The starting design is an antibody Fv modelled against thioredoxin from Methanotrichaceae. All structures are computed, and effects on binding are judged from a model's score for the interface, not from measurement.

Target sequence: MRSQDERAAFPEVVLTEFYTEACGFCREEAMILEELAEVFARKVEFRRIDAQVEGRLAEEQVVFNVPTLILERDGELVERFNGFVAGERLERAIRDALR

Starting design: VH: EVKLEESGGGLVQPGGSMKLSCAASGFKFRAYDIDWVRQSPEKGLEWVAEIGKSSNDGAIHYAESVKGRFTVSRDDSKSSVYLQMNSLRAEDTGIYYCSGIQLYYWGQGTLVTVSA VL: QVVLTQSPGIMSASPGEKVTITCSASSSLENIYWFQQKPGTSPKLWIYSTSMLLSGVPARFRGSGSGTSYSLTISRMEAEDAATYYCQQNEGFPFTFGGGTKLEIK

In silico complex, binder last:
Amino acid sequence: MRSQDERAAFPEVVLTEFYTEACGFCREEAMILEELAEVFARKVEFRRIDAQVEGRLAEEQVVFNVPTLILERDGELVERFNGFVAGERLERAIRDALR
Amino acid sequence: EVKLEESGGGLVQPGGSMKLSCAASGFKFRAYDIDWVRQSPEKGLEWVAEIGKSSNDGAIHYAESVKGRFTVSRDDSKSSVYLQMNSLRAEDTGIYYCSGIQLYYWGQGTLVTVSA
Amino acid sequence: QVVLTQSPGIMSASPGEKVTITCSASSSLENIYWFQQKPGTSPKLWIYSTSMLLSGVPARFRGSGSGTSYSLTISRMEAEDAATYYCQQNEGFPFTFGGGTKLEIK
């Protein structure tokens, strides 16, 4: 079975939010990410990872607080946000990463 | 492999000054906050200061016990953080650690002794 | 600033004994962090977000608690668990550590 990377063009830019279900600011962040996903749907991959369920993955990314957002381009770290981030700030960061 | 290495410690008289360095490698240094933590037998572990990642204007925070006397700075081109310590007191004696990425990575520490 | 008070300051346990170390906060916290330190070494993050063990931490360790009351428990003491344990909060500046608990093997 072919991987997802082989079936579609690999997005250059990925934004990943680490969250937990108990996290109120994570819910506010998720609403912002939904809006941004509509704006950047074909250009940016948006991921949400439950840090309690995926504890090993969170540890590999050194995520010990939520929300934590990790912006990457071509697998390389562009910017990391510890804590809630306003949509305007995220949109600017995403647009800069796309250039 | 992530590595943090402190240097610059030694013996200094009360009222004196000293500058510590922390050299980092193995991660994208400019994207991460860096902390100074010290340790003494009397007080155990004591957080001293944090300098934030450079992409967010490098917000700086200090423990109350060191405000006005210590200055933290960073040089991303050298992947280094510095702690300038002025007006040193006996209670500043301890092992000073550089710690990164939410206190997950630690250097080996450098000893500062403030004694007449 | 949030003051963290650990108890006991020092204790001994025989192999196989259950060990409980407590950390009391002067105000309510969302989470606490635990560090282990052995003589001559740097502290190691041991438990994060109150109850999450880092990889490599033995399953006999458990973190628990909420609000102002937190604990680290070892279900059965082993010689390698002898160390000093510190709790820590990083919810707001200044970050603070507990005074430490030195755990010795009998």

Numbering is sequential along each chain. Binder residues are marked HC (heavy chain) or LC (light chain), and unmarked residues are the target's.

The heavy chain lies along a target strand, where HC K28 and HC K53 hydrogen-bond to the backbone of L77 and R80, respectively, and HC Y32 rests against both. In a target loop, F64 is surrounded by HC Y104, LC Y33, LC L45 and LC Y48. Nearby, LC L54 and LC S55 meet E59 on a helix.

## Mutant 1: LC 53 and 54

With LC L53->G and LC L54->E, the Fv is predicted to bind far more weakly than the starting design, the first incumbent. Originally LC L53 has no stable contact, while LC L54 lies against target E59. The mutant cannot be placed reliably, so explanations are tentative: a carboxylate beside E59 may be repelled, and glycine may loosen the loop.

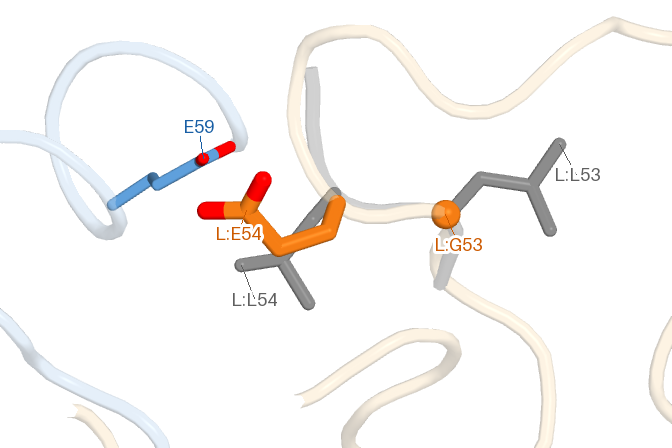
LC L54->E and LC L53->G are overlaid on the earlier pose near target E59, with old side chains gray, new ones orange and target residues blue. Only one of the repeated predictions is pictured each time, with dashes for its possible hydrogen bonds; the text counts only contacts that most of the models share.

## Mutant 2: HC 104 and LC 52

The pair HC Y104->H and LC M52->N is far inferior by the score. In the incumbent, HC Y104 covers target V62 and F64, whereas LC M52 only grazes A51 and Q52. A smaller, more polar histidine may suit that hydrophobic patch poorly, but no dependable pose is available to check this.

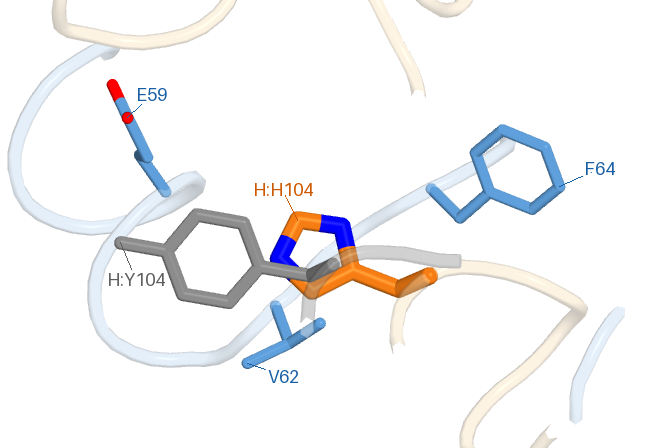
HC Y104->H is shown with target E59, V62 and F64.

## Mutant 3: HC 53 and LC 92

Combining HC K53->R with LC G92->N gives much weaker predicted binding. HC K53 lies against target E79 and bonds to the R80 backbone, while LC G92 has no persistent partner. The broader guanidinium may fit badly, or the light-chain loop may need glycine's flexibility; the mutant's uncertain placement leaves both possibilities open.

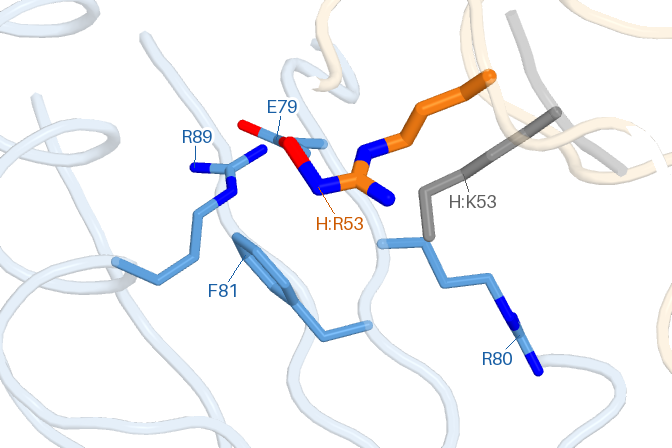
HC K53->R is shown beside target E79, R80, F81 and R89.

## Mutant 4: HC 28 and 104

HC K28->Y with HC Y104->F is also far inferior by the score, and the starting design remains the incumbent. Tyrosine removes the amine available to bond with the target L77 backbone, while phenylalanine keeps a ring for V62 and F64 but lacks the hydroxyl. Without a reliable pose, neither substitution can be singled out.

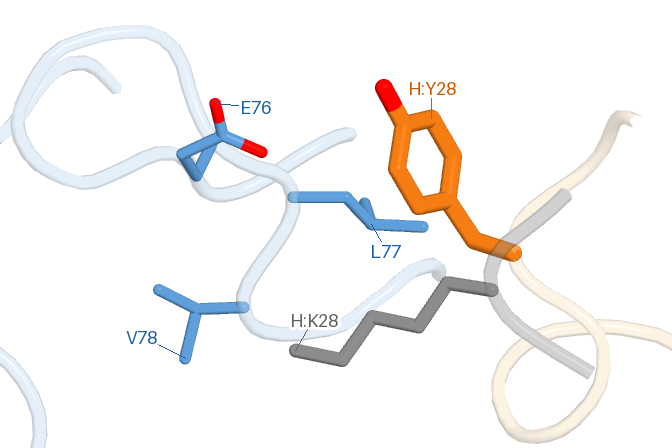
HC K28->Y is overlaid on the earlier pose near target E76, L77 and V78.

## Mutant 5: HC 32 and 104

The mutant carrying HC Y32->F and HC Y104->P is predicted to bind more tightly and becomes the incumbent. HC F32 keeps target R80 and exchanges L77 for V62, a suitable neighbour for a nonpolar ring. HC P104 gives up V62 but stays against F64.

Elsewhere, HC A31 moves from L77 to R80, HC S55 meets E79 and LC Y48 reaches N65, while HC K28 loses its bond to L77 and HC I101 leaves V62. The gain may reflect this broader reseating.

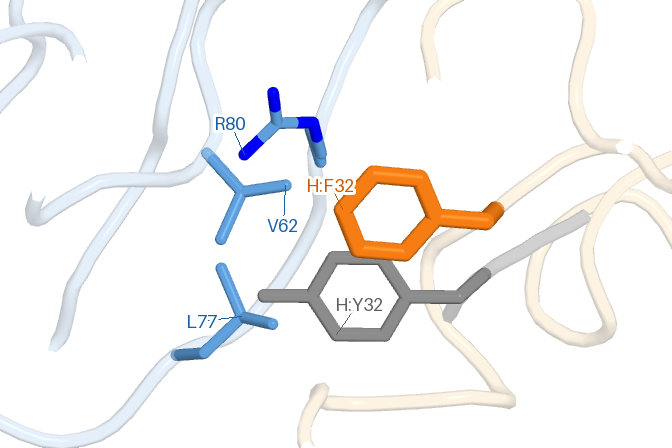
HC Y32->F is shown among target V62, L77 and R80.

## Mutant 6: HC 53, 55 and 102

Together, HC K53->N, HC S55->G and HC Q102->T are superior by the score, and all are carried forward. Beforehand, HC K53 forms a salt bridge with target E79 but sits near the positive R89. Asparagine keeps the bond to the R80 backbone without the charge, plausibly relieving repulsion. HC G55 bonds to E79 through its backbone, replacing the serine's bond, and HC S54 now bonds to E79 too.

HC 102 shifts from N82 to N65, while HC A31 and HC D33 take up N82. Some light-chain contacts lapse, including that of LC E30 with F25. No single substitution can be credited.

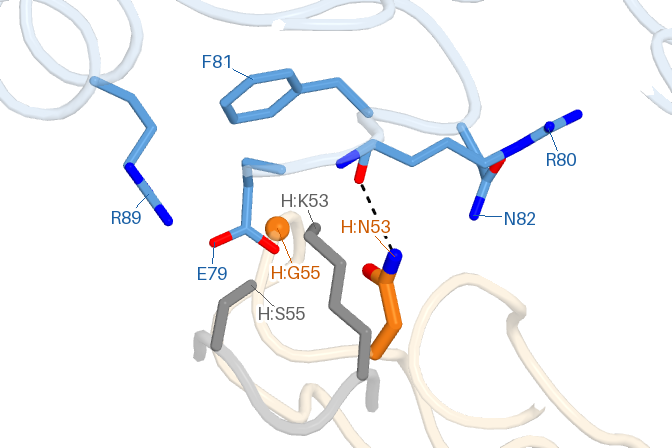
HC K53->N and HC S55->G are shown with target E79, R80, F81, N82 and R89.

## Mutant 7: HC 55, HC 104 and LC 48

Predicted binding is far weaker with HC G55->F, HC P104->L and LC Y48->Q. In the incumbent, HC G55 bonds to target E79, HC P104 touches F64, and LC Y48 engages both E59 and F64. The mutant has no trustworthy pose, but crowding near E79 and loss of an aromatic partner for F64 are plausible costs.

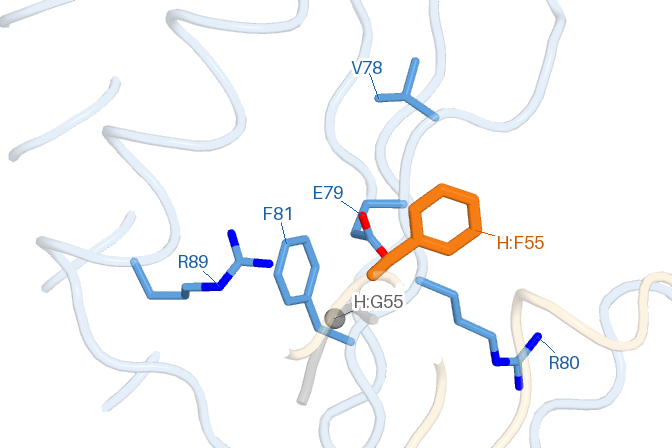
HC G55->F is overlaid on the earlier pose beside target V78, E79, R80, F81 and R89.

## Mutant 8: HC 32 and LC 48

The reversion HC F32->Y, paired with LC Y48->P, is inferior by the score. The restored tyrosine keeps target V62 and R80 and adds a hydrogen bond to R80. LC P48 still touches F64 but loses E59, and LC S49 replaces LC Y33 in bonding to the F64 backbone. Proline may distort the framework here, although its effect is not isolated.

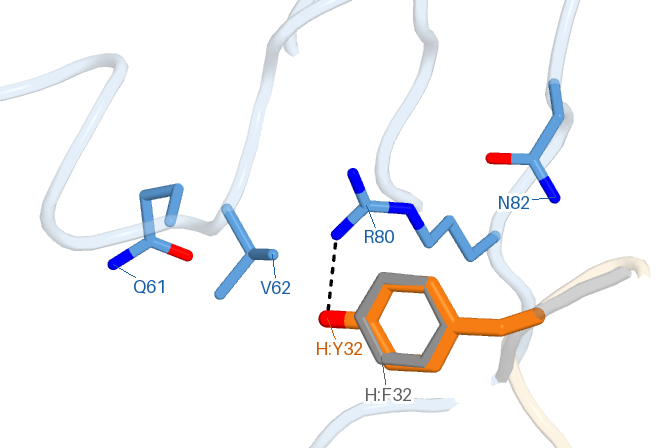
HC F32->Y is shown with target Q61, V62, R80 and N82.

## Mutant 9: LC 30 and 91

LC E30->D and LC E91->F yield tighter predicted binding, making this mutant the incumbent. The shorter aspartate preserves the bond to the target G24 backbone and also rests against C23. Whereas LC E91 has no lasting contact, LC F91 meets F25, and this aromatic pairing may help by burying nonpolar surface. The combination gains despite losing the backbone bond from LC S55 to E59.

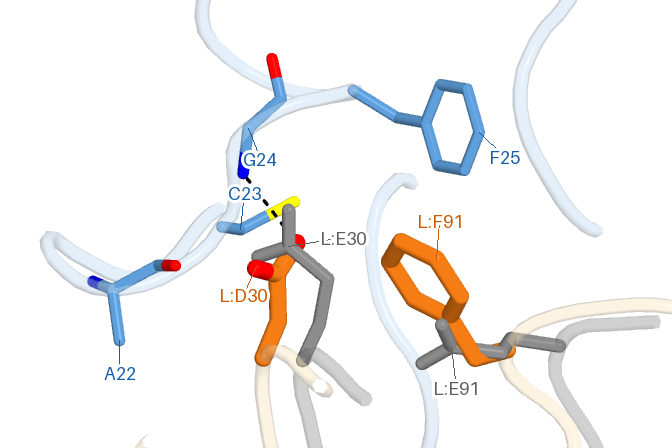
LC E30->D and LC E91->F are shown against target A22, C23, G24 and F25.

## Mutant 10: HC 101 and 103

HC I101->T and HC L103->Q leave the score essentially unchanged and are not retained. HC I101 has no stable contact in the incumbent, and HC L103 merely brushes target V62. Neither polar replacement engages the target, which probably explains the tolerance.

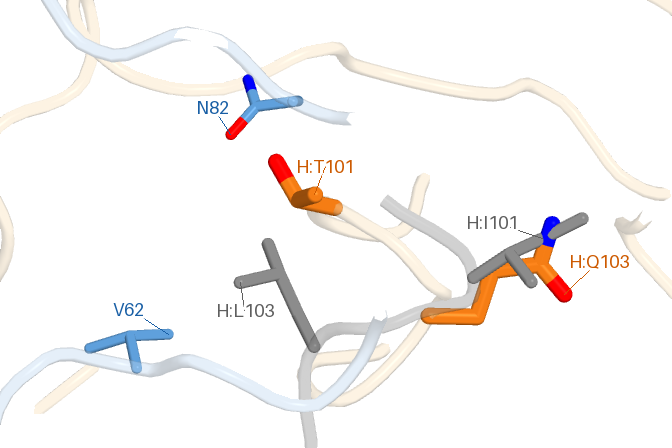
HC L103->Q and HC I101->T are shown with target V62 and N82.

## Mutant 11: HC 30 and 55

An Fv bearing HC R30->N and HC G55->L is predicted to bind far more weakly. The shorter asparagine loses the arginine's bond to the target L77 backbone. Leucine touches L77 but forfeits the backbone bond to E79; HC S54 also loses E79 and R89, and HC A31 leaves R80. The new hydrophobic contact apparently cannot make up for this polar network.

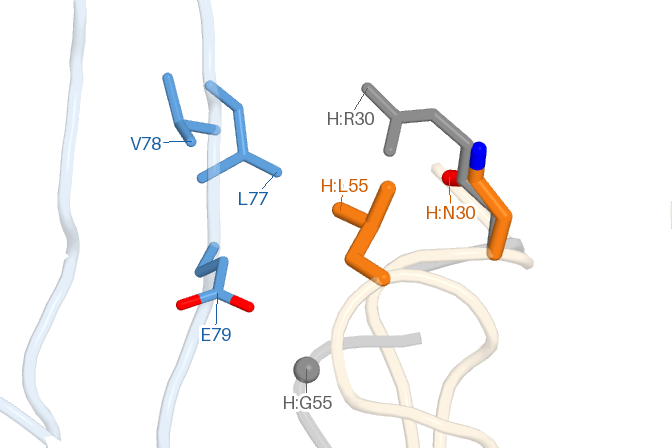
HC G55->L and HC R30->N are shown near target L77, V78 and E79, with the old binder overlaid on the new pose.

## Mutant 12: HC 53 and LC 48

With HC N53->S and LC Y48->F, predicted binding is about the same, and the incumbent stands. Serine bonds to target N82 instead of the R80 backbone, while HC D33 loses its bond to N82. LC F48 keeps F64 but releases E59. New interactions may compensate: HC R30 bonds to the V78 backbone and forms a salt bridge with E79, and LC S55 regains its backbone bond to E59.

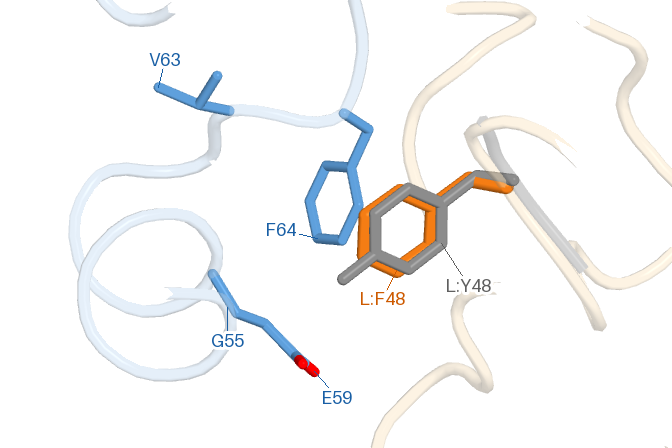
LC Y48->F is shown with target G55, E59, V63 and F64.

## Mutant 13: HC 55 and LC 53

By the score, HC G55->H with LC L53->P is inferior to the incumbent. Histidine lies against target E79 and bonds to R80 and R89, but the glycine's bond to E79 disappears, as do those from HC S54 to E79 and R89. LC 53 only skims E59 before and after, so the rearranged heavy-chain loop seems the likelier cause.

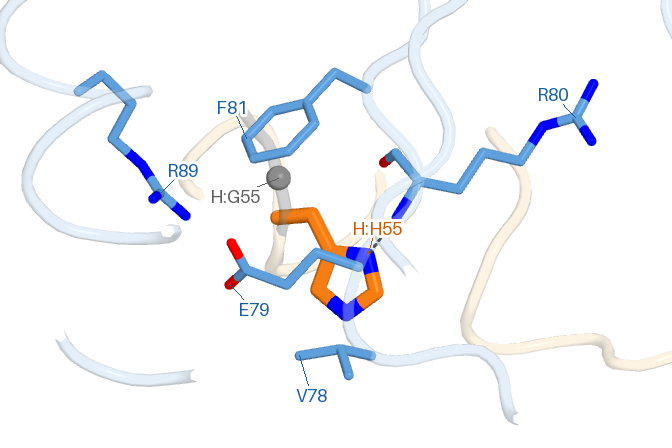
HC G55->H is shown beside target V78, E79, R80, F81 and R89.

## Mutant 14: HC 30, HC 33 and LC 48

HC R30->G, HC D33->G and LC Y48->N together weaken predicted binding greatly. The glycines give up hydrogen bonds to the target L77 backbone and to N82, respectively, and LC N48 retains F64 but not E59. Light-chain gains at A51, Q52 and E59 appear insufficient to offset trimming side chains across the interface.

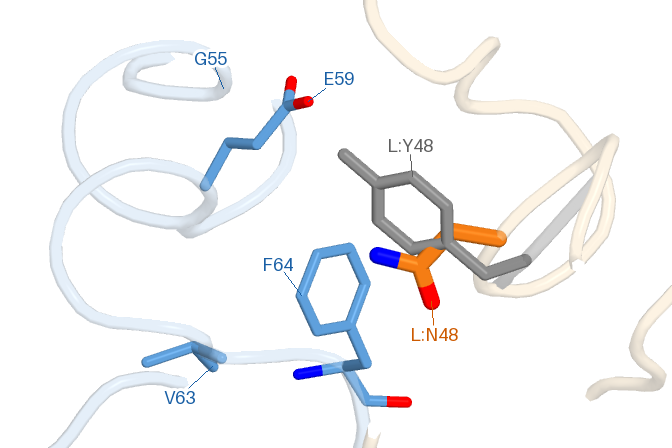
LC Y48->N is shown near target G55, E59, V63 and F64.

## Mutant 15: HC 32 and 53

The combination of HC F32->E and HC N53->Q is far inferior by the score. Glutamate puts a charge where the ring meets target V62 and R80, and glutamine lengthens the side chain that bonds to the R80 backbone. Lost nonpolar contact or poor bond geometry could be responsible, but the mutant's pose is too uncertain to tell.

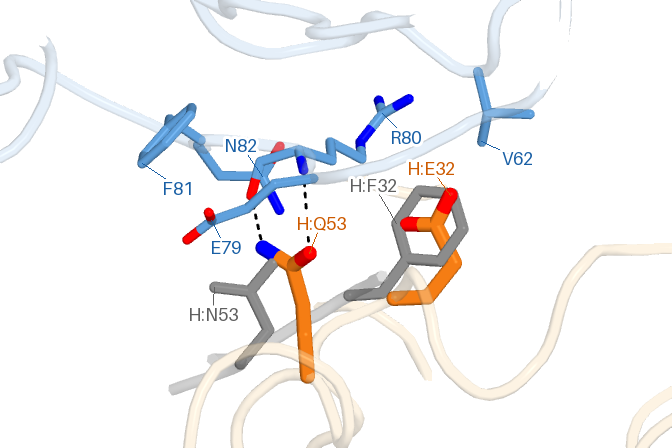
HC N53->Q and HC F32->E are shown with target V62, E79, R80, F81 and N82.

## The final design

The best design is mutant 9, which is predicted to bind far more tightly than the start. It carries HC Y32->F, HC K53->N, HC S55->G, HC Q102->T, HC Y104->P, LC E30->D and LC E91->F, and its interface is modelled with confidence.

Final sequence: VH: EVKLEESGGGLVQPGGSMKLSCAASGFKFRAFDIDWVRQSPEKGLEWVAEIGNSGNDGAIHYAESVKGRFTVSRDDSKSSVYLQMNSLRAEDTGIYYCSGITLPYWGQGTLVTVSA VL: QVVLTQSPGIMSASPGEKVTITCSASSSLDNIYWFQQKPGTSPKLWIYSTSMLLSGVPARFRGSGSGTSYSLTISRMEAEDAATYYCQQNFGFPFTFGGGTKLEIK

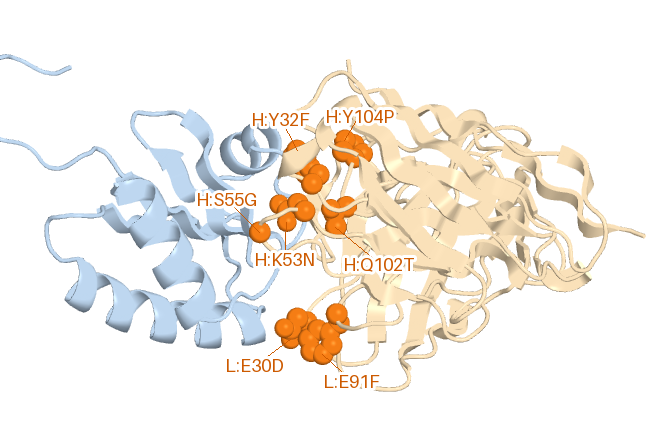
The final complex shows the target in pale blue and the binder in pale orange, with side chains that differ from the start as orange spheres.

The predictions favor nonpolar cover for the target's exposed hydrophobic residues: HC P104, LC L45, LC Y48 and LC L54 around F64, HC F32 against V62, and LC F91 against F25. An aromatic ring appears to matter more than the hydroxyl at LC 48. Polar partners border these patches, with LC Y33 bonding to the F64 backbone and N65, LC S55 to E59, and LC D30 to the G24 backbone.

Along the target strand, they favor compact, neutral residues at HC 53 to 55, with serine and glycine bonding to E79. HC R30 reaches the L77 backbone, HC D33 engages N82, and the acidic HC D57 pairs with R89 and R92.

Because substitutions come in groups, individual preferences remain inferences. With that caveat, the predictions argue against bulk at HC 55, charge at HC 32, long or positive side chains at HC 53, shortening HC R30, an acid at LC 54, and nonaromatic residues at LC 48.